# Designing a minibinder for a bacterial thioredoxin

The target is a bacterial thiol-disulfide isomerase/thioredoxin.

Target sequence: MKIEYFKNDKCNVCKAMLPKIQTIAKNFDIDIEVIDIIENPSYPAQKLVFTVPTVIILDEEFEIKRFARNFSISEVINTIERYLEISKK

Starting binder sequence: NSSKKKEMKKIIKKLIKKSKKIIETAKSGKAAKAAFNLESLQEQALDVLESDNEEAAQIFAKKLKSMLKKLKFPKDIKALIKELIKLLEQ

Predicted starting complex, target first:
Amino acid sequence: MKIEYFKNDKCNVCKAMLPKIQTIAKNFDIDIEVIDIIENPSYPAQKLVFTVPTVIILDEEFEIKRFARNFSISEVINTIERYLEISKK
Amino acid sequence: NSSKKKEMKKIIKKLIKKSKKIIETAKSGKAAKAAFNLESLQEQALDVLESDNEEAAQIFAKKLKSMLKKLKFPKDIKALIKELIKLLEQ
Repeated sequence: MKIEYFKNDKCNVCKAMLPKIQTIAKNFDIDIEVIDIIENPSYPAQKLVFTVPTVIILDEEFEIKRFARNFSISEVINTIERYLEISKK
Repeated sequence: NSSKKKEMKKIIKKLIKKSKKIIETAKSGKAAKAAFNLESLQEQALDVLESDNEEAAQIFAKKLKSMLKKLKFPKDIKALIKELIKLLEQ
């Protein structure tokens, strides 16, 4: 599984949230990629990412869930736990 | 146009509801992955429609087509996805 985290350098919420998302990735042994939407706008446009921060959870190339705007760290954790539990079967 | 947009939203909400039911009852990881992917893409579809961005709508239609090729869905869900693609490409 992989987490894609979309940010820009002027987003204070992005700066505050990044270490929390990195801790989630470490705790679940999930790869994380941090993407600056200004430095490389082509990839965020292809992923239809229009706001920051945005968190996308993937299993291979398949998007499992995305979080934008009004979300909590608990929602991210709960989604990962629920998916891992269901996908074990 | 407003009538087409309302019809697409109706289809999207049906797909979200159906995907949630599959997730709740999924007995295999493959079925769960397909249902989670469907739900997330349909939540994206609502944002795409509200943006009124034709390029985003075309990108999204291509994502739905790719999903249909790579994942398996029940016939009723597949039919709804195909109808949504048709409306997005009009």

All structures and changes in binding described here are computed predictions, and none has been checked by experiment.

## Helix 2 and its surroundings

Design 1 makes four mutations in the starting binder: S to P at position 2, S to D at position 28, F to W at position 36 and Q to H at position 44. Predicted binding is much stronger, and this design becomes the baseline.

In helix 2, the binder's F36 rests against the target's I64, Y83 and I86. The larger W36 keeps these contacts, reaches R82 and hydrogen bonds to the backbone of I64, using a ring NH that phenylalanine lacks. The binder's H44 retains glutamine's hydrogen bond to the target's R66, gives up the one to E63 and gains packing against L48. Positions 2 and 28 make little or no contact. Elsewhere, the binder's K33 switches its salt bridge from the target's E60 to D59, and the binder backbone at I23 and G29 bonds to the target's K89. The helix 2 mutations are plausible contributors, but neither is isolated.

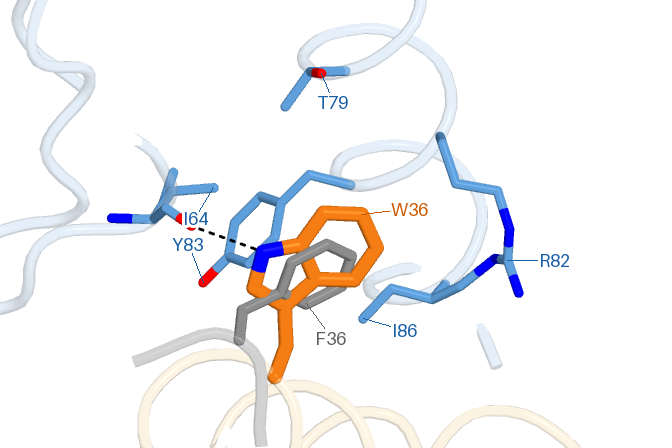
F to W at position 36 beside the target's I64, R82, Y83 and I86, with the old side chain gray, the new one orange and target residues blue. In every panel, a dashed line is a polar contact in that particular model; only those that persist from model to model count as bonds in the text.

Design 2 changes K to Y at position 21. It ranks about the same as the baseline and is not kept. Neither side chain at this helix 1 position makes lasting contact with the target, which probably explains the indifference.

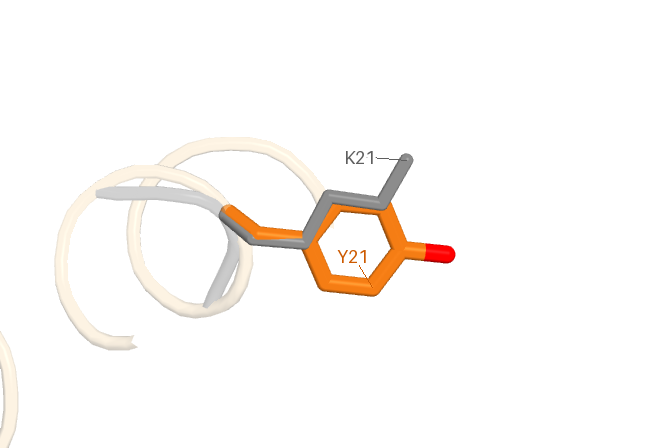
K to Y at position 21, with no target residue near enough to draw.

Design 3 combines K to R at position 27, D to F at position 28, N to G at position 37 and S to N at position 40. Predicted affinity falls sharply. In the baseline, loop positions 27 and 28 only graze the target's K89, while N37 lies against the target's F62 and S40 bonds to the target backbone at E63 and I64. The mutant cannot be placed reliably, so its contacts are unknown. Glycine may remove packing and loosen helix 2, but this remains conjecture.

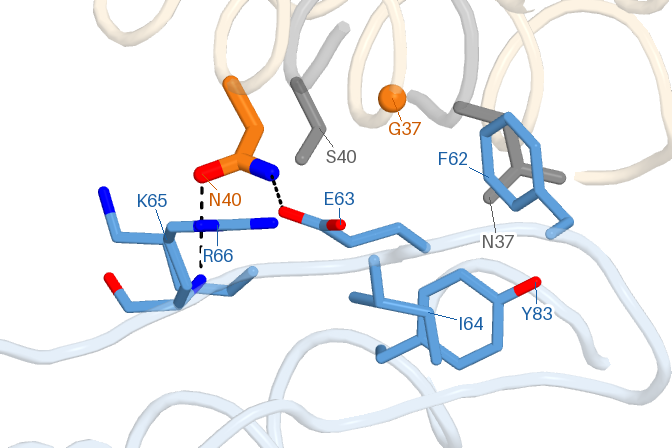
S to N at position 40 and N to G at position 37, near the target's F62, E63 and I64.

Design 4 introduces K to R at positions 27 and 33, M to R at position 67 and K to T at position 70. It ranks far worse, and no dependable bound arrangement emerges. In the baseline, K33 pairs with the target's D59, while M67 and K70 in helix 3 cover the target's F62, with K70 also pairing with E61. Putting a charge beside that aromatic ring and shortening position 70 could both be costly.

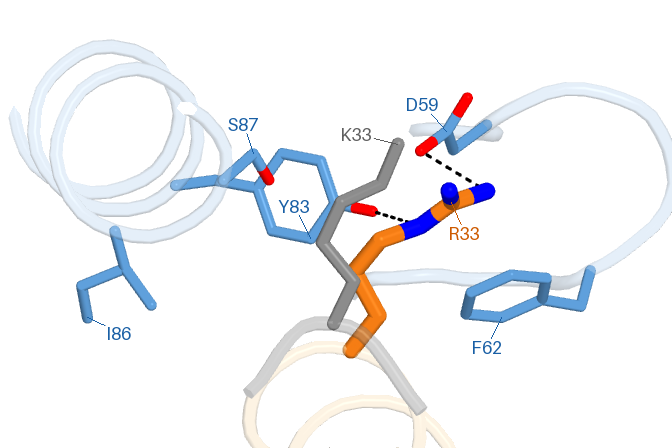
K to R at position 33, near the target's D59, Y83, I86 and S87.

Design 5 changes only K to G at position 33. The modelled interaction gets much weaker, leaving the binder's placement uncertain. Besides its salt bridge to the target's D59, the lysine lays its hydrocarbon stem against Y83, I86 and S87. Glycine offers neither charge nor packing and tends to destabilize helices, and any of these may matter.

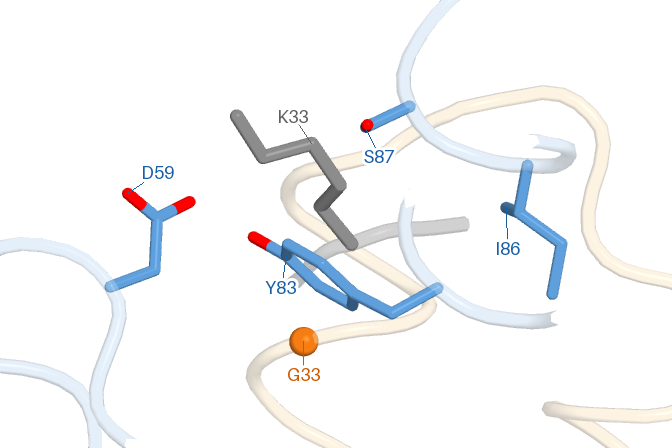
K to G at position 33, with the target's D59, Y83, I86 and S87.

Design 6 changes N to K at position 37. Predicted affinity rises, and this design becomes the baseline, carrying K37 forward with the mutations of design 1. Like asparagine, the lysine contacts the target's F62, but it also reaches D59 and forms a salt bridge. A long, positive side chain appears to suit this acidic stretch, enough to outweigh the lost hydrogen bonds from the binder's I23 to the target's K89 and from the binder's S40 to the target's E63 backbone.

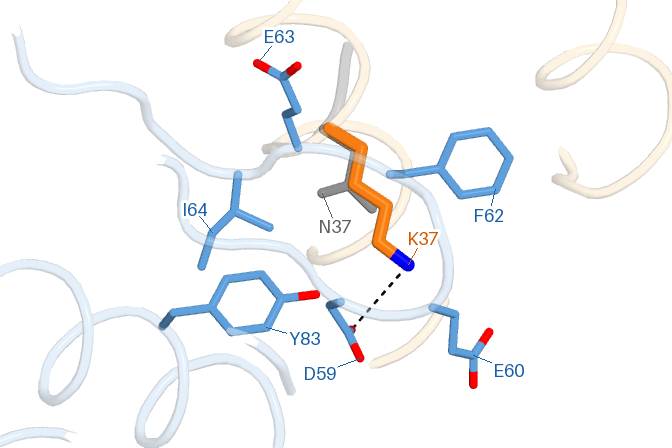
N to K at position 37, beside the target's D59, E60 and F62.

## The target's strand and the L48 patch

Design 7 makes the mutations K to R at position 37, S to Y at position 40, S to W at position 66 and M to W at position 67. Predicted binding is far weaker. The binder's R37 still touches the target's F62 but no longer pairs with D59. Y40 spreads along the target strand from E63 to R66, bonding to E63 in place of serine's bond to the I64 backbone. Both tryptophans meet the target's F62, while the binder's H44 loses its hold on the target's R66. Added bulk seems a poor substitute for these polar contacts.

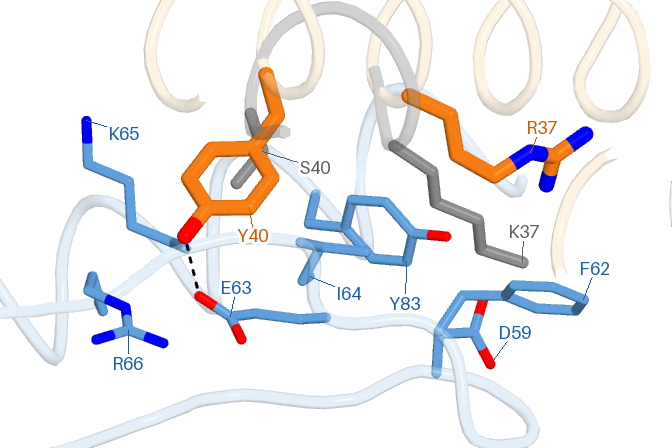
K to R at position 37 and S to Y at position 40, with the target's D59 and F62 through R66.

Design 8 combines E to N at position 24, A to E at position 32, S to T at position 40 and I to A at position 59. Together they are predicted to diminish binding. Position 24 is peripheral, E32 gains a salt bridge to the target's K89, and T40 preserves the bond to the target's I64 backbone. However, the short A59 no longer reaches the target's L48, and the binder's G29 and H44 lose their bonds to the target's K89 and R66, respectively. These losses may outweigh the new contacts.

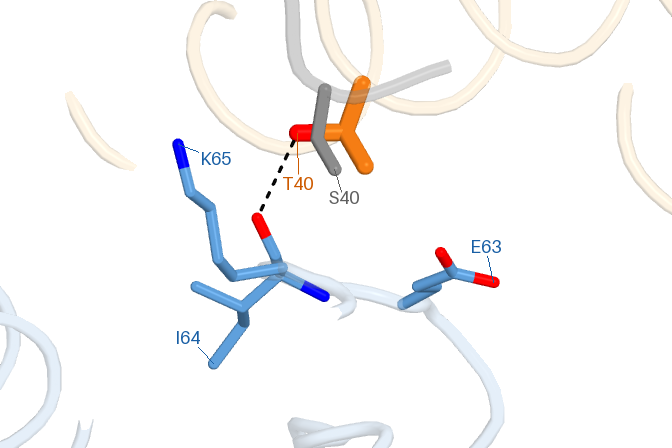
S to T at position 40, beside the target's E63, I64 and K65.

Design 9 changes K to R at position 63, in helix 3. Predicted affinity is about unchanged, so lysine stays. The binder's K63 pairs with the target's E63 but sits near the positive R66. Arginine instead bonds to the target's E61 backbone and approaches the positive K47. Each thus combines an attraction with a likely repulsion, which may explain the tie.

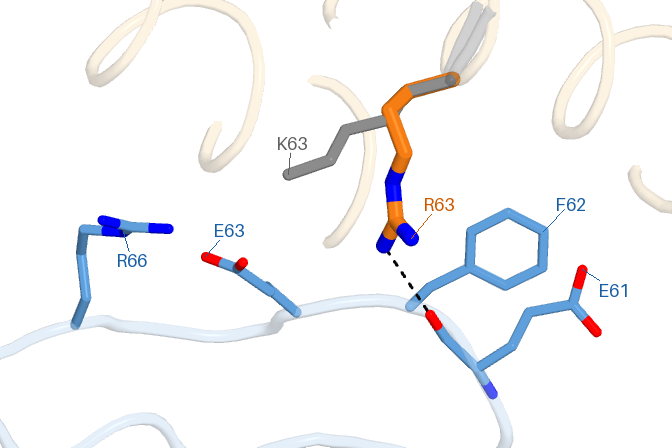
K to R at position 63, near the target's E61, F62, E63 and R66.

Design 10 changes V to M at position 48. It ranks level with the baseline and is set aside. The binder's V48, in helix 2, has no persistent partner, whereas methionine extends to the target's F50. The contact is chemically reasonable, but perhaps too marginal to repay the cost of ordering a flexible side chain.

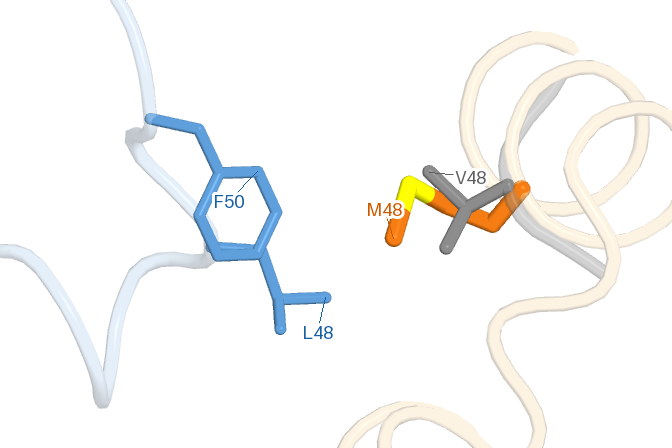
V to M at position 48 of the binder, near the target's L48 and F50.

Design 11 introduces S to M at position 40, H to E at position 44, A to F at position 56 and I to S at position 59. The modelled interaction gets weaker. M40 lies against the target strand but has no hydroxyl to bond to its backbone. E44 forms a salt bridge with the target's R66, at the price of approaching the negative E63. The target's L48 keeps its contact with binder position 56 and gains V48, but loses positions 44, 59 and 60. Lost hydrogen bonding, charge repulsion and thinner hydrophobic cover are all possible causes.

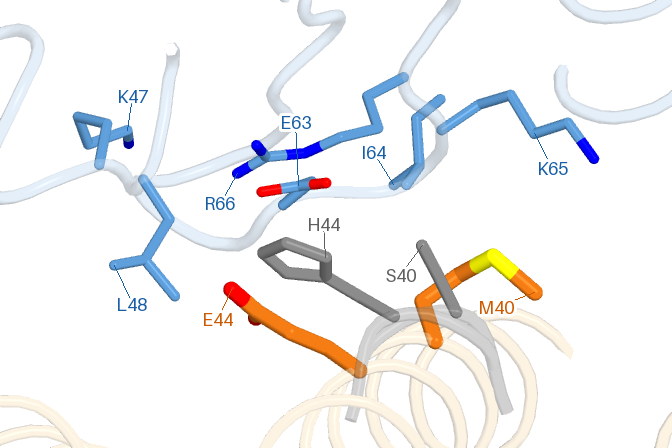
H to E at position 44 and S to M at position 40, with the target's L48, E63, I64 and R66.

Design 12 combines D to N at position 28, F to A at position 60, S to E at position 66 and K to H at position 70. It ranks worse. Position 28 remains peripheral, but A60 cannot reach the target's L48 as phenylalanine does. E66 and H70 both touch the target's F62, yet the salt bridge from position 70 to the target's E61 disappears. The binder's H44 and K63 also lose their bonds to the strand. The decline may therefore reflect several losses together.

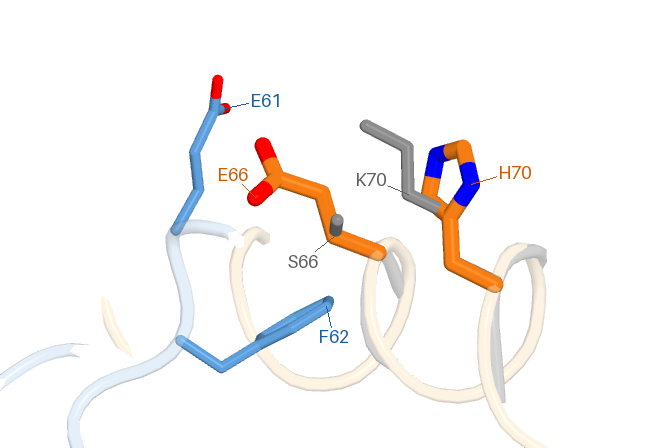
K to H at position 70 and S to E at position 66, beside the target's E61 and F62.

## The target's C-terminal helix and the interface rim

Design 13 changes K to V at position 33. Predicted binding holds roughly steady, and the baseline keeps lysine. Valine retains contact with the target's Y83 and S87 while giving up I86 and the salt bridge to D59. The contrast with glycine in design 5 suggests that packing or backbone restraint matters more here than charge. The backgrounds differ, however: the binder now has K37, which also pairs with D59 and may make the charge of K33 dispensable.

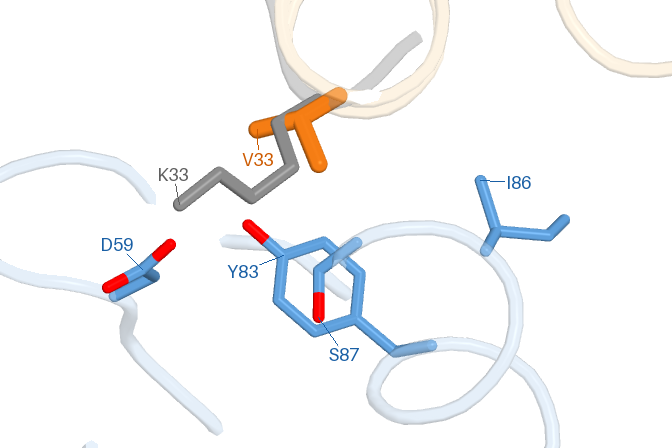
K to V at position 33, with the target's D59, Y83, I86 and S87.

Design 14 changes E to A at position 50. Its rank is essentially unchanged, and it is not adopted. This binder loop position stays out of regular contact with the target in both forms, so its charge probably contributes little.

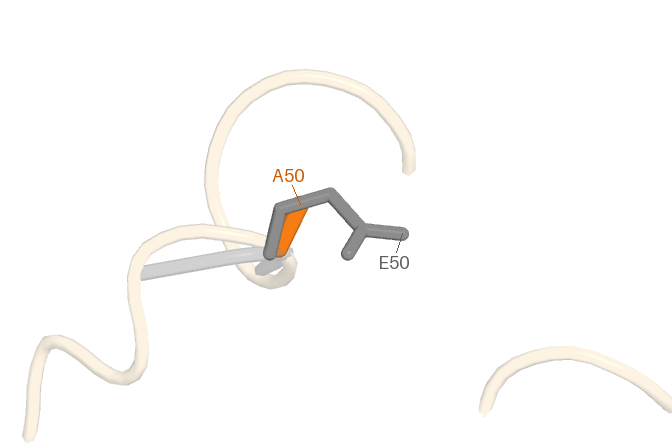
E to A at position 50, with no target residue close enough to show.

Design 15 makes the mutations A to G at position 26, G to S at position 29, K to R at position 33 and K to Q at position 37. Predicted affinity falls. Position 26 still only brushes the target's K89, and S29 maintains a bond to that residue's backbone. R33 touches the target's Y83 and S87 without pairing with D59, while the neutral Q37 hydrogen bonds to D59 and Y83. Unlike design 13, this leaves D59 without a salt bridge from either position. That is a plausible cause, although the binder's K63 also loses its pairing with the target's E63.

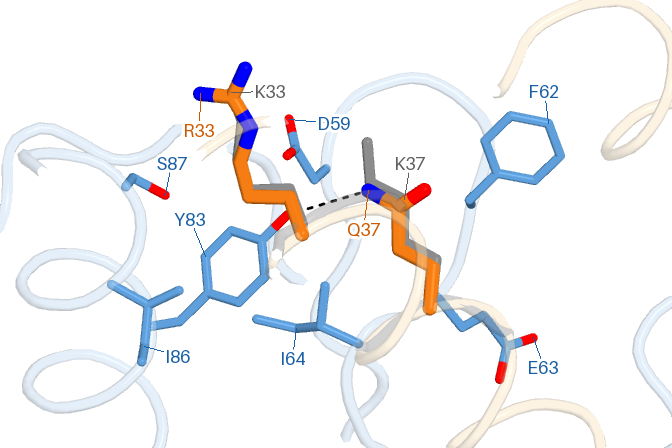
K to Q at position 37 and K to R at position 33, near the target's D59, F62, Y83 and S87.

Design 16 combines G to S at position 29, A to S at position 32, W to F at position 36 and D to E at position 47. The modelled interaction is about as strong as before, so the baseline stands. F36 occupies tryptophan's site but loses the bond to the target's I64 backbone, and S29 touches the target's K89 without glycine's backbone bond. Meanwhile, S32 bonds to K89, and the binder's E47 and E43 pair with the target's R69 and K65, respectively. These gains may offset the losses, or tryptophan may offer little advantage over phenylalanine.

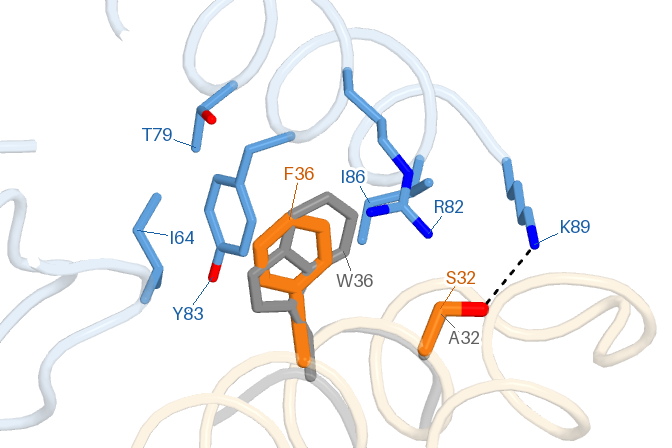
W to F at position 36 and A to S at position 32, with the target's I64, Y83, I86 and K89.

Design 17 changes I to V at position 23. Predicted affinity hardly moves, and isoleucine is retained. This helix 1 residue skims the target's K89 before the mutation and R82 and K89 afterward, so there is probably little contact to lose.

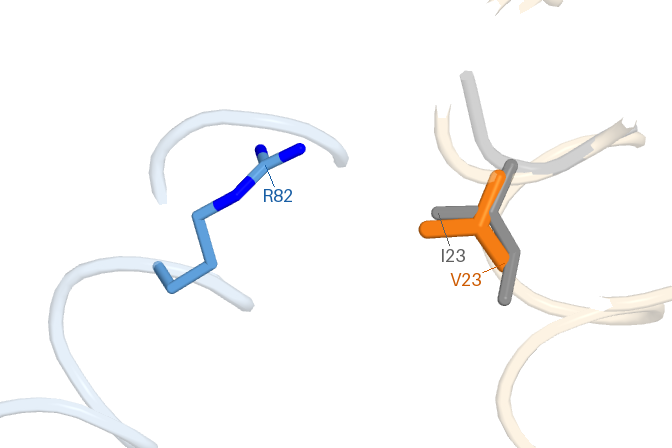
I to V at position 23, near the target's R82.

Design 18 changes S to A at position 66. It ranks alongside the baseline and is not carried forward. Serine makes only glancing contact with the target's E61 and F62, whereas alanine settles against F62. A methyl group suits the aromatic surface, but the benefit appears too small to matter.

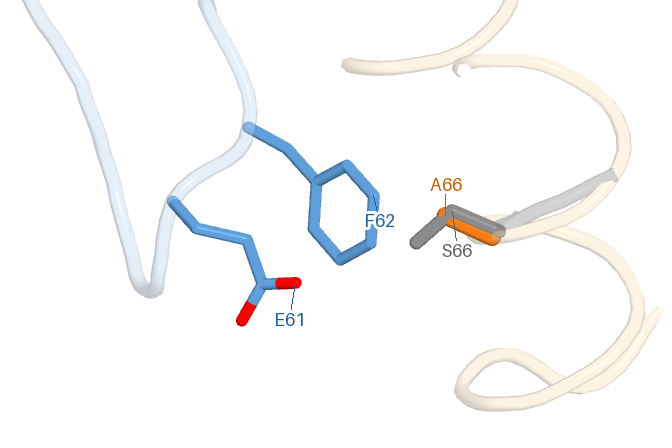
S to A at position 66, beside the target's E61 and F62.

Design 19 introduces G to Q at position 29, A to L at position 32, S to T at position 40 and K to I at position 70. The combination is predicted to diminish binding greatly, and there is no trustworthy complex whose contacts could explain why. In the baseline, the small G29, A32 and S40 sit against the target's K89, I86 and I64, respectively. Larger residues might crowd these sites, and isoleucine cannot reproduce the salt bridge from K70 to the target's E61.

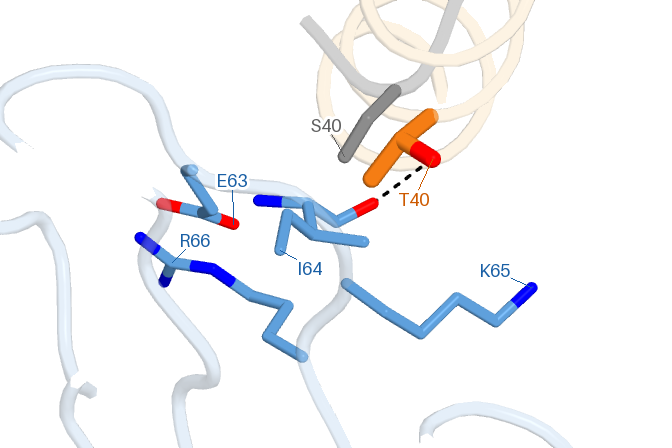
S to T at position 40, with the target's E63, I64, K65 and R66.

## The whole interface

The best design overall is design 6, which ranks far better than the start and carries P2, D28, W36, K37 and H44.

Final binder sequence: NPSKKKEMKKIIKKLIKKSKKIIETAKDGKAAKAAWKLESLQEHALDVLESDNEEAAQIFAKKLKSMLKKLKFPKDIKALIKELIKLLEQ

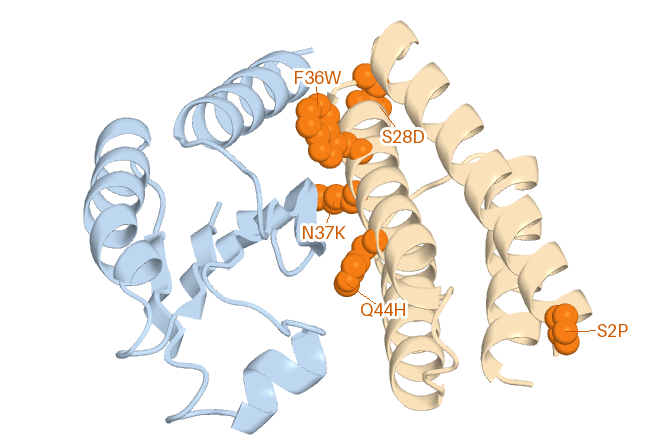
The final complex, with the target pale blue, the binder pale orange and the side chains that differ from the start as orange spheres.

The predictions favor a binder whose helix 2 spans the target's strand and C-terminal helix. Position 36 suits a large aromatic residue against the target's I64, Y83 and I86. Lysine at position 37, paired with the target's D59, is the only improvement isolated by a single mutation. Position 33 appears to need a side chain against the target's Y83 and S87, with valine serving when K37 is present. Serine at position 40 and histidine at position 44 bond to the target's I64 backbone and R66, respectively. Every design replacing either ranks worse, though always with other mutations present. Positions 29 and 32 accommodate small residues.

In helix 3, the predictions favor keeping the hydrophobic I59 and F60 against the target's L48, M67 against its F62, and the positive K70 beside its E61. They argue against glycine at position 33 and, less certainly, against bulk at position 40, thinner packing around the target's L48, or leaving its D59 and E61 without positive partners. Extra contacts at the rim bring little predicted gain on their own.